# Substitutions in a nanobody against a HicB-like antitoxin

The starting design was a 122-residue nanobody modelled against a HicB-like antitoxin domain-containing protein from Lactobacillaceae, which it met mainly through CDR2 and CDR3. All structures and effects on binding were computed, making them plausible estimates rather than measurements.

Target: MKYLYYALFKKQSDDKIEVTFPDLAPHAATYGTTMSDALHMAHDALEGYLLVVEDLHEKLPKASSPESLTHDTSQLIIPIEVDTTLAREREDNVSIKKTLTIPKYLNDLGKQKSINFSATLTDALKHKLNIL

Starting design: EVQLLESGGGEVQPGGSLRLSCAASGSISSDYVMSWYRQAPGKQREWVSTIYDDWFKFYAESVKGRFTISRDNAKNTLYLQMSSLRAEDTAVYYCARGRTYRGGFVFFVDYWGQGTLVTVKP

Predicted starting complex, target first:
Amino acid sequence: MKYLYYALFKKQSDDKIEVTFPDLAPHAATYGTTMSDALHMAHDALEGYLLVVEDLHEKLPKASSPESLTHDTSQLIIPIEVDTTLAREREDNVSIKKTLTIPKYLNDLGKQKSINFSATLTDALKHKLNIL
Amino acid sequence: EVQLLESGGGEVQPGGSLRLSCAASGSISSDYVMSWYRQAPGKQREWVSTIYDDWFKFYAESVKGRFTISRDNAKNTLYLQMSSLRAEDTAVYYCARGRTYRGGFVFFVDYWGQGTLVTVKP
Repeated sequence: MKYLYYALFKKQSDDKIEVTFPDLAPHAATYGTTMSDALHMAHDALEGYLLVVEDLHEKLPKASSPESLTHDTSQLIIPIEVDTTLAREREDNVSIKKTLTIPKYLNDLGKQKSINFSATLTDALKHKLNIL
Repeated sequence: EVQLLESGGGEVQPGGSLRLSCAASGSISSDYVMSWYRQAPGKQREWVSTIYDDWFKFYAESVKGRFTISRDNAKNTLYLQMSSLRAEDTAVYYCARGRTYRGGFVFFVDYWGQGTLVTVKP
């Protein structure tokens, strides 16, 4: 599906550009070191939020119009558009083979319990990298 | 499973200060986003403040400049320093732990505390 939410961009004293989504507050926030980086990070954060909401069947707040958003003169209102169908297609189409070594007893127990090693590794990496 | 136990609530005069604490039985390290919420009598629970990191904190407009969120990961403790308290700050205050996604930029609450009552006398 396609979604559009407005983000607020605010340059901070430490050279970071804070990105918040008023309609999603506090659940999605990020930052970048340049405007281009902040735009990429904003898209990535909104995309992640929407993918999780879809997967968990959570309630999605209505997007506000830019005219109704409260902001100060130091903030920019930037529209961020995400296509979750395209995001899922990219994730599904970008799988690689990785050859790894694991302890034999874990391999044998995993086989015995019919563990999906690829899915388990993917979930563990997502958790370690704070992606889910 | 994680348990969150709030403390530090009580009665205070307008303009006064309180410090709330939330002791966690599990980790509240940088992999987790911690928040404070509050619920006044007859109202819905509302968001107060969130800490992603010591330098990355957010506040509801109604408390901005008066409240400060912080945490001590070594003690597994979240804090809310409340100043310039007003009658409308009267509520039960809840600690919340958020599971993070996308490298900590997105979170959803997975555990709630039992709450601590703050009363600001009119």

Numbering runs sequentially along each chain, without an antibody scheme. The aromatic residues of CDR2 lay across the target's strands, while CDR3 formed backbone hydrogen bonds with target His27 and Ala29 and covered the helix bearing Ala45, Tyr49 and Val52. Each trial was compared with the template, the best design up to that point.

## Valine in place of Thr100

Valine in place of Thr100 in CDR3 was predicted to be neutral and was not kept. Threonine had only grazed target Asn130, and valine found no stable partner, suggesting a peripheral position.

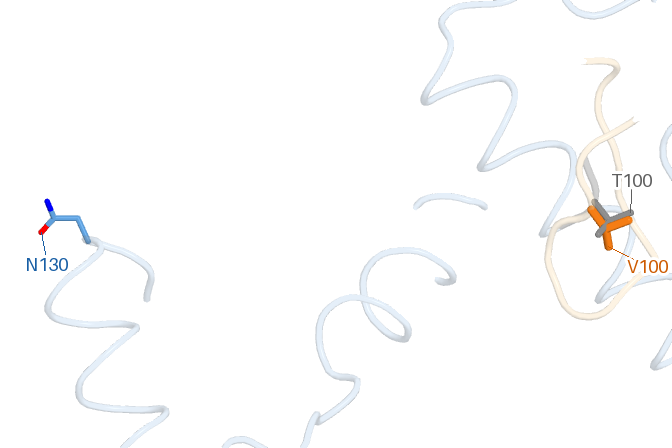
Valine (orange) in place of Thr100 (gray), beside target Asn130 (blue). Only one of the repeated predictions is pictured each time, with dashes for its possible hydrogen bonds; the discussion ignores those that don't recur across predictions.

## Tyrosines in place of Asp31 and Phe56

Tyrosines in place of Asp31 in CDR1 and Phe56 in CDR2 were predicted to be strongly deleterious. The aspartate had brushed target Asn130, and the phenylalanine had rested on target Ala29 and Thr30. The variant could not be placed reliably, leaving its contacts unknown.

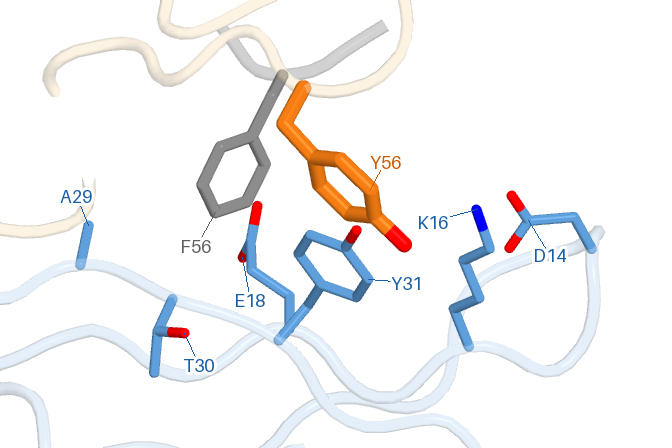
Tyrosine in place of Phe56, with target Lys16, Glu18, Ala29 and Thr30.

## Phenylalanine in place of Arg99, proline in place of Phe105

Phenylalanine in place of Arg99 with proline in place of Phe105, both in CDR3, was computed to be unfavorable. Position 99 gave up only a marginal contact with target His127. Proline, lacking an amide hydrogen, lost the backbone hydrogen bond to target Ala29 and also no longer reached Tyr31 or Met41, a plausible cause that was not tested alone.

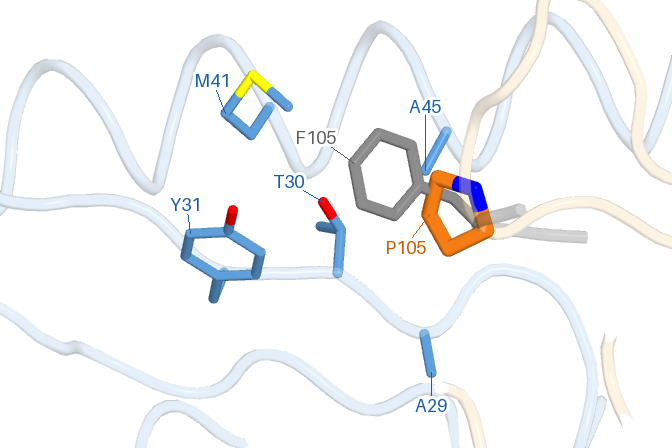
Proline in place of Phe105, with target Ala29, Thr30, Tyr31 and Met41.

## Tyrosine in place of Phe56

On its own, tyrosine in place of Phe56 was predicted to diminish binding. No dependable pose emerged, although the added hydroxyl may have been hard to accommodate against target Ala29 and Thr30. The heavier penalty for the earlier tyrosine pair suggested that replacing binder Asp31 had added harm.

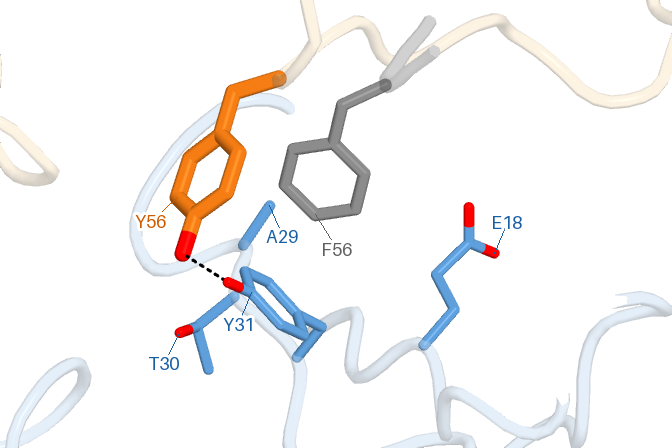
Tyrosine in place of Phe56, with target Glu18, Ala29, Thr30 and Tyr31.

## Histidine in place of Phe56, arginine in place of Tyr101

With histidine in place of Phe56 and arginine in place of Tyr101, the nanobody was far less likely to bind, by the model. Tyr101 in CDR3 had lain against target Val52 and Leu132. Both substitutions brought polarity to largely nonpolar contacts, but the pose was too uncertain to explain the result.

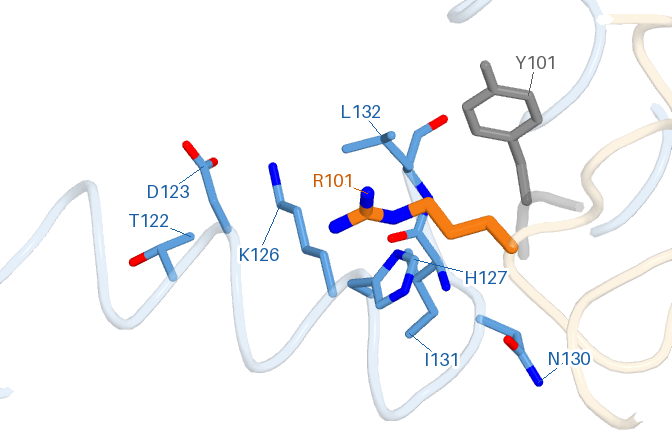
Arginine in place of Tyr101, overlaid on the earlier pose near target Asn130, Ile131 and Leu132.

## Glutamine in place of Phe58

Glutamine in place of Phe58 in CDR2 was predicted to boost binding greatly, and this variant became the template. The ring had spanned target Glu18, Thr20 and Ala29, whereas glutamine touched only Thr20. The nanobody shifted, bringing its Tyr52 against target Pro26, Phe56 against target Thr20, and Arg102 into a salt bridge with target Glu47, while contacts with target Met41 and Leu132 lapsed. A flexible amide may have suited this polar strand surface and let its neighbors settle.

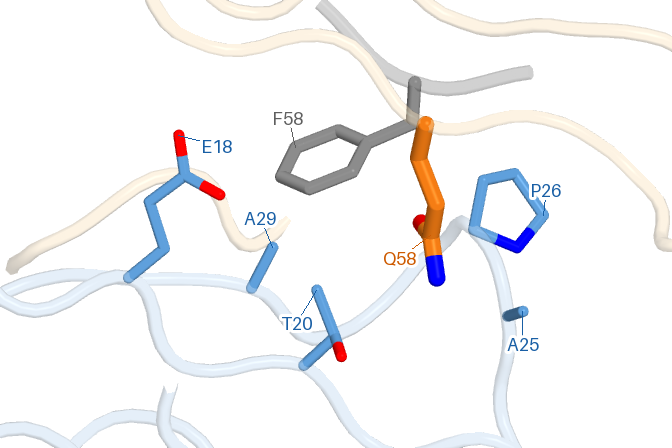
Glutamine in place of Phe58, with target Glu18, Thr20 and Ala29.

## Glycine in place of Arg102

Glycine in place of Arg102 in CDR3 was predicted to be harmless, but was not adopted. Salt bridges to target Asp44 and Glu47 disappeared, as did packing against Gly48. Such charge pairs may barely repay the cost of shedding water.

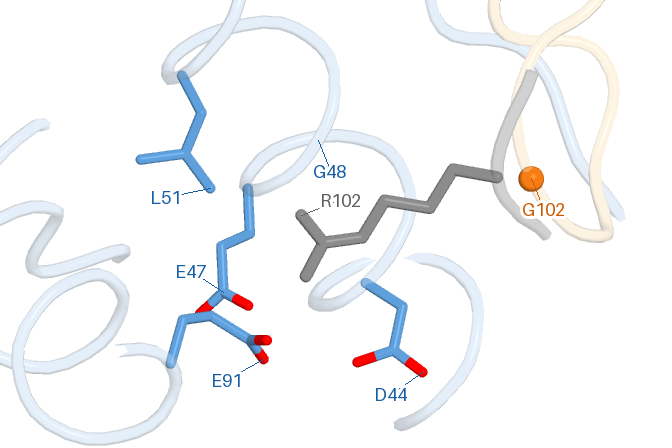
Glycine in place of Arg102, with target Asp44, Glu47 and Gly48.

## Phenylalanine in place of Tyr52

Phenylalanine in place of Tyr52 in CDR2 was computed to be highly unfavorable. The ring still met target Ala29, but lost both its packing against target Pro26 and its hydrogen bond to that residue's backbone. Since only a hydroxyl was removed, that bond probably anchored the loop.

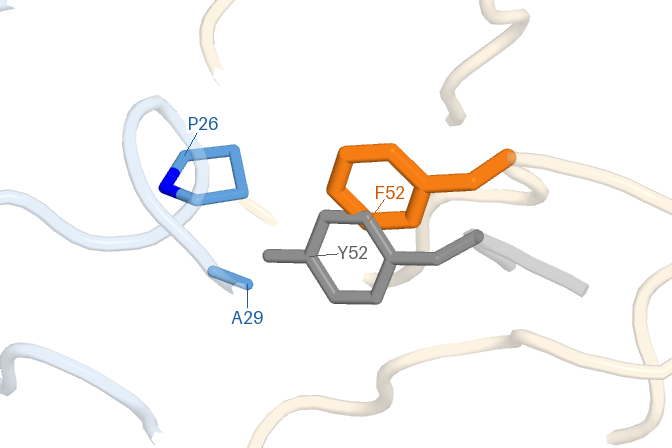
Phenylalanine in place of Tyr52, with target Pro26 and Ala29.

## Lysine in place of Gly103, glutamate in place of Phe105

Lysine in place of Gly103 with glutamate in place of Phe105 was predicted to be very harmful. Lysine gained a salt bridge to target Asp44, but glutamate lost the ring's contact with target Tyr31 and the backbone bond to Ala29. This echoed the proline trial, though neither substitution was isolated.

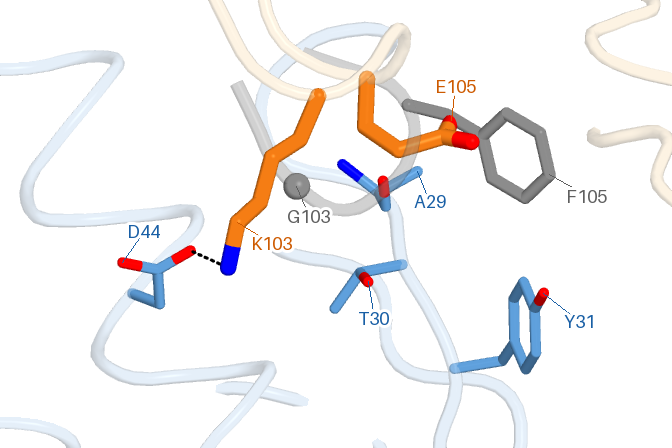
Lysine in place of Gly103 and glutamate in place of Phe105, with target Ala29, Tyr31 and Asp44.

## Glycine in place of Arg102, isoleucine in place of Val109

The prediction was neutral for glycine in place of Arg102 with isoleucine in place of Val109, so the template stood. The arginine's salt bridges again seemed dispensable, and isoleucine merely brushed target His27 from a previously unengaged CDR3 position.

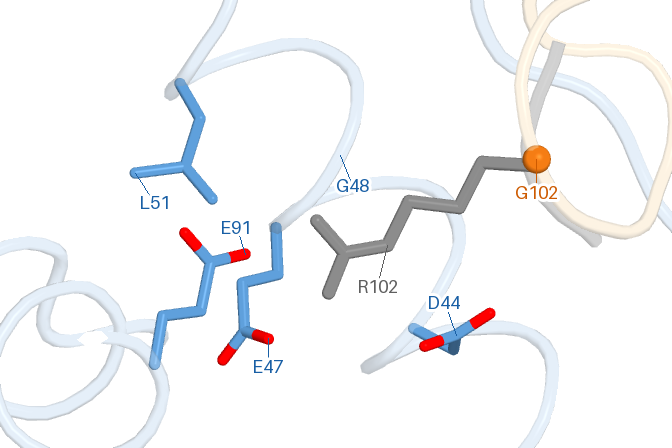
Glycine in place of Arg102, near target Asp44 and Glu47.

## Isoleucine in place of Val106, tryptophan in place of Phe107

Isoleucine in place of Val106 with tryptophan in place of Phe107 was predicted to diminish binding sharply. Both kept their contacts, with isoleucine adding target Gly48 and tryptophan a hydrogen bond to the backbone of target Pro26. However, binder Tyr52 lost its packing on that proline and binder Arg102 its salt bridges, so the extra bulk may have disturbed a close fit.

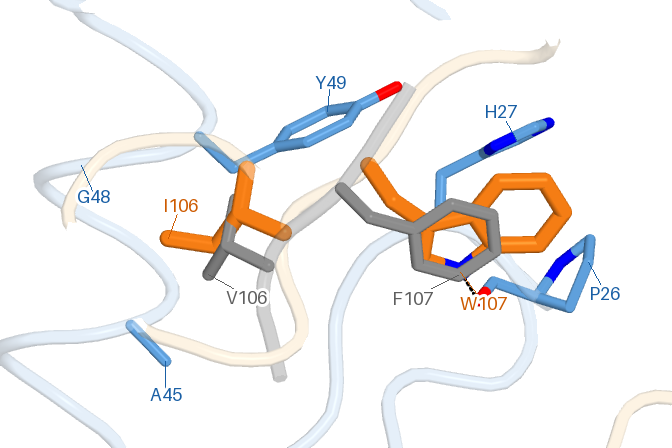
Isoleucine in place of Val106 and tryptophan in place of Phe107, with target Pro26, His27, Ala45 and Tyr49.

## Glycine in place of Trp55

Glycine in place of Trp55 in CDR2 was predicted to be severely deleterious. Packing against target Lys16 and Tyr31 vanished, the nanobody moved, and binder Tyr52 lost its hydrogen bond. New polar contacts elsewhere apparently could not replace the broad indole surface.

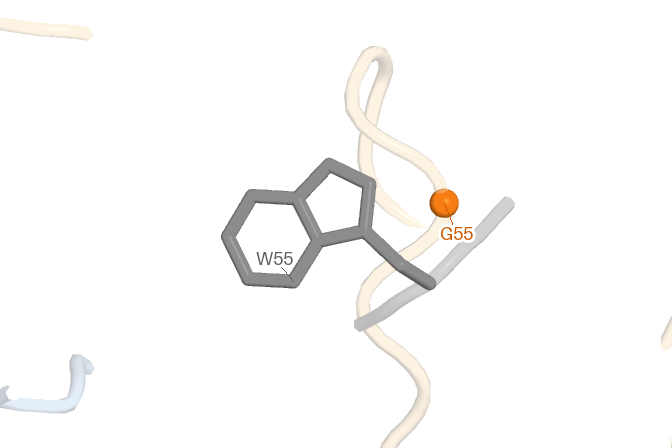
Glycine in place of Trp55, with the old binder overlaid on the new pose.

## Leucine in place of Met34

Leucine in place of Met34 in CDR1 was computed to be neutral and was not retained. Neither side chain engaged the target consistently.

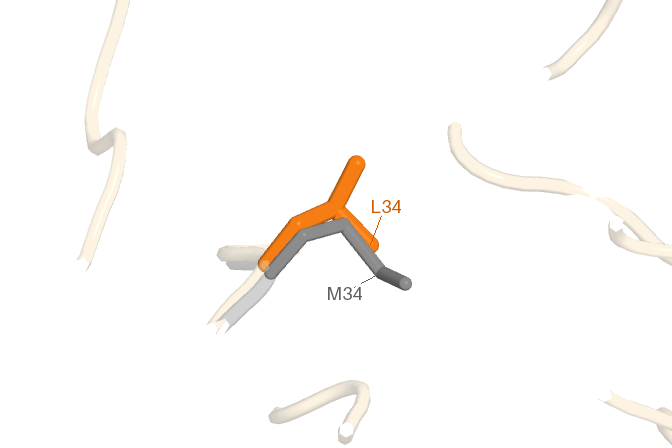
Leucine in place of Met34, with no target residue nearby.

## Valine in place of Thr100, histidine in place of Gly104

Valine in place of Thr100 with histidine in place of Gly104 was predicted to be beneficial, and both entered the template. Where glycine had hardly reached the target, histidine hydrogen-bonded to target Thr30 and Asp44 and lay against Met41 and Ala45. Binder Arg102 traded its bridges to target Asp44 and Glu47 for packing against target Val52 and Ile131. Valine only grazed target Asn130 and had been neutral alone in the starting design, making histidine the likelier contributor.

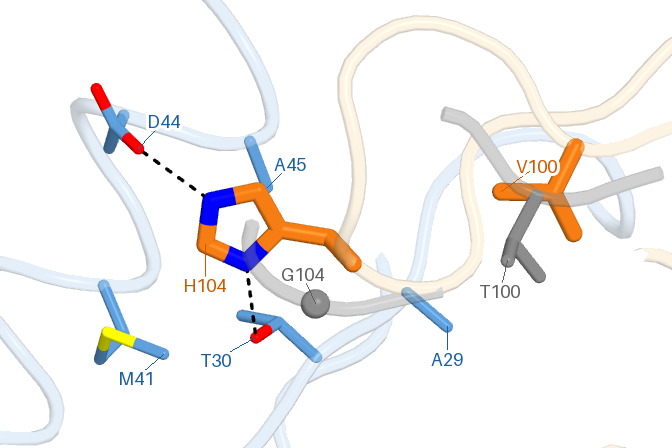
Valine in place of Thr100 and histidine in place of Gly104, with target Thr30, Met41 and Asp44.

## Methionine in place of Phe56

Methionine in place of Phe56 made binding less likely, by the model. The ring had covered target Glu18, Thr20, Ala29 and Thr30, whereas methionine reached only Glu18. Hydrophobicity alone seemed insufficient on these strands.

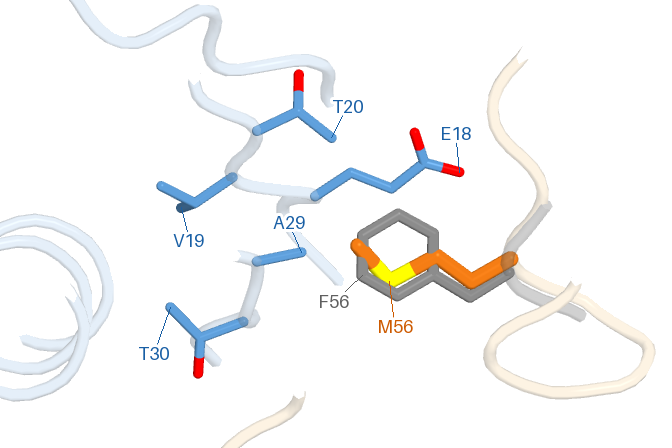
Methionine in place of Phe56, with target Glu18, Thr20, Ala29 and Thr30.

## Tyrosine in place of Trp55

Tyrosine in place of Trp55 was predicted to be harmful. The smaller ring lost target Lys16 and Tyr31 and only skimmed Glu18. As with glycine, the site appeared to need the reach of an indole.

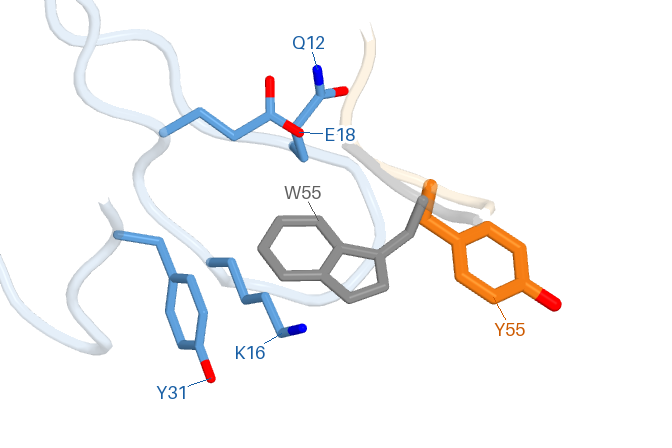
Tyrosine in place of Trp55, with target Lys16, Glu18 and Tyr31.

## The resulting design and the target's preferences

The best design carried glutamine in place of Phe58, valine in place of Thr100 and histidine in place of Gly104. Its interface was confidently modelled, and it was predicted to be far more likely to bind than the starting design.

Final design: EVQLLESGGGEVQPGGSLRLSCAASGSISSDYVMSWYRQAPGKQREWVSTIYDDWFKQYAESVKGRFTISRDNAKNTLYLQMSSLRAEDTAVYYCARGRVYRGHFVFFVDYWGQGTLVTVKP

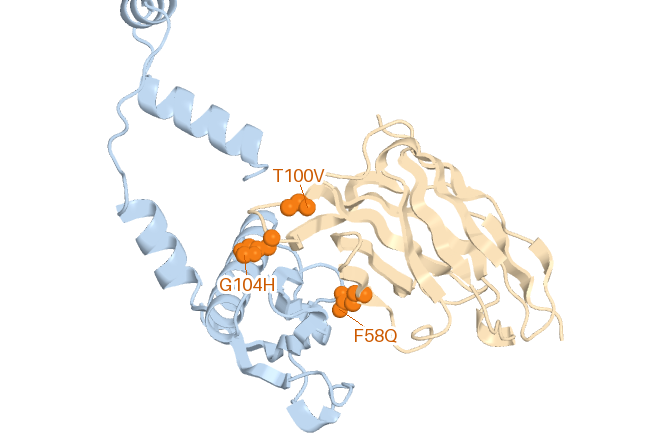
The final complex, with the target pale blue, the binder pale orange and substituted side chains as orange spheres.

In CDR2, the predictions favored tyrosine at 52 to bond with the backbone of target Pro26, tryptophan at 55 and phenylalanine at 56 to cover the strands, and glutamine over phenylalanine at 58. In CDR3, where the evidence came from paired substitutions, they favored histidine at 104 between target Thr30 and Asp44, followed by the original Phe105, Val106 and Phe107. Binder Phe108 covered the target helix but was never varied, while positions 34, 100, 102 and 109 tolerated the substitutions tried.

The predictions argued against altering the aromatic residues at 52, 55 and 56, even conservatively, and more tentatively against proline or glutamate at 105 and enlarging 106 and 107 together.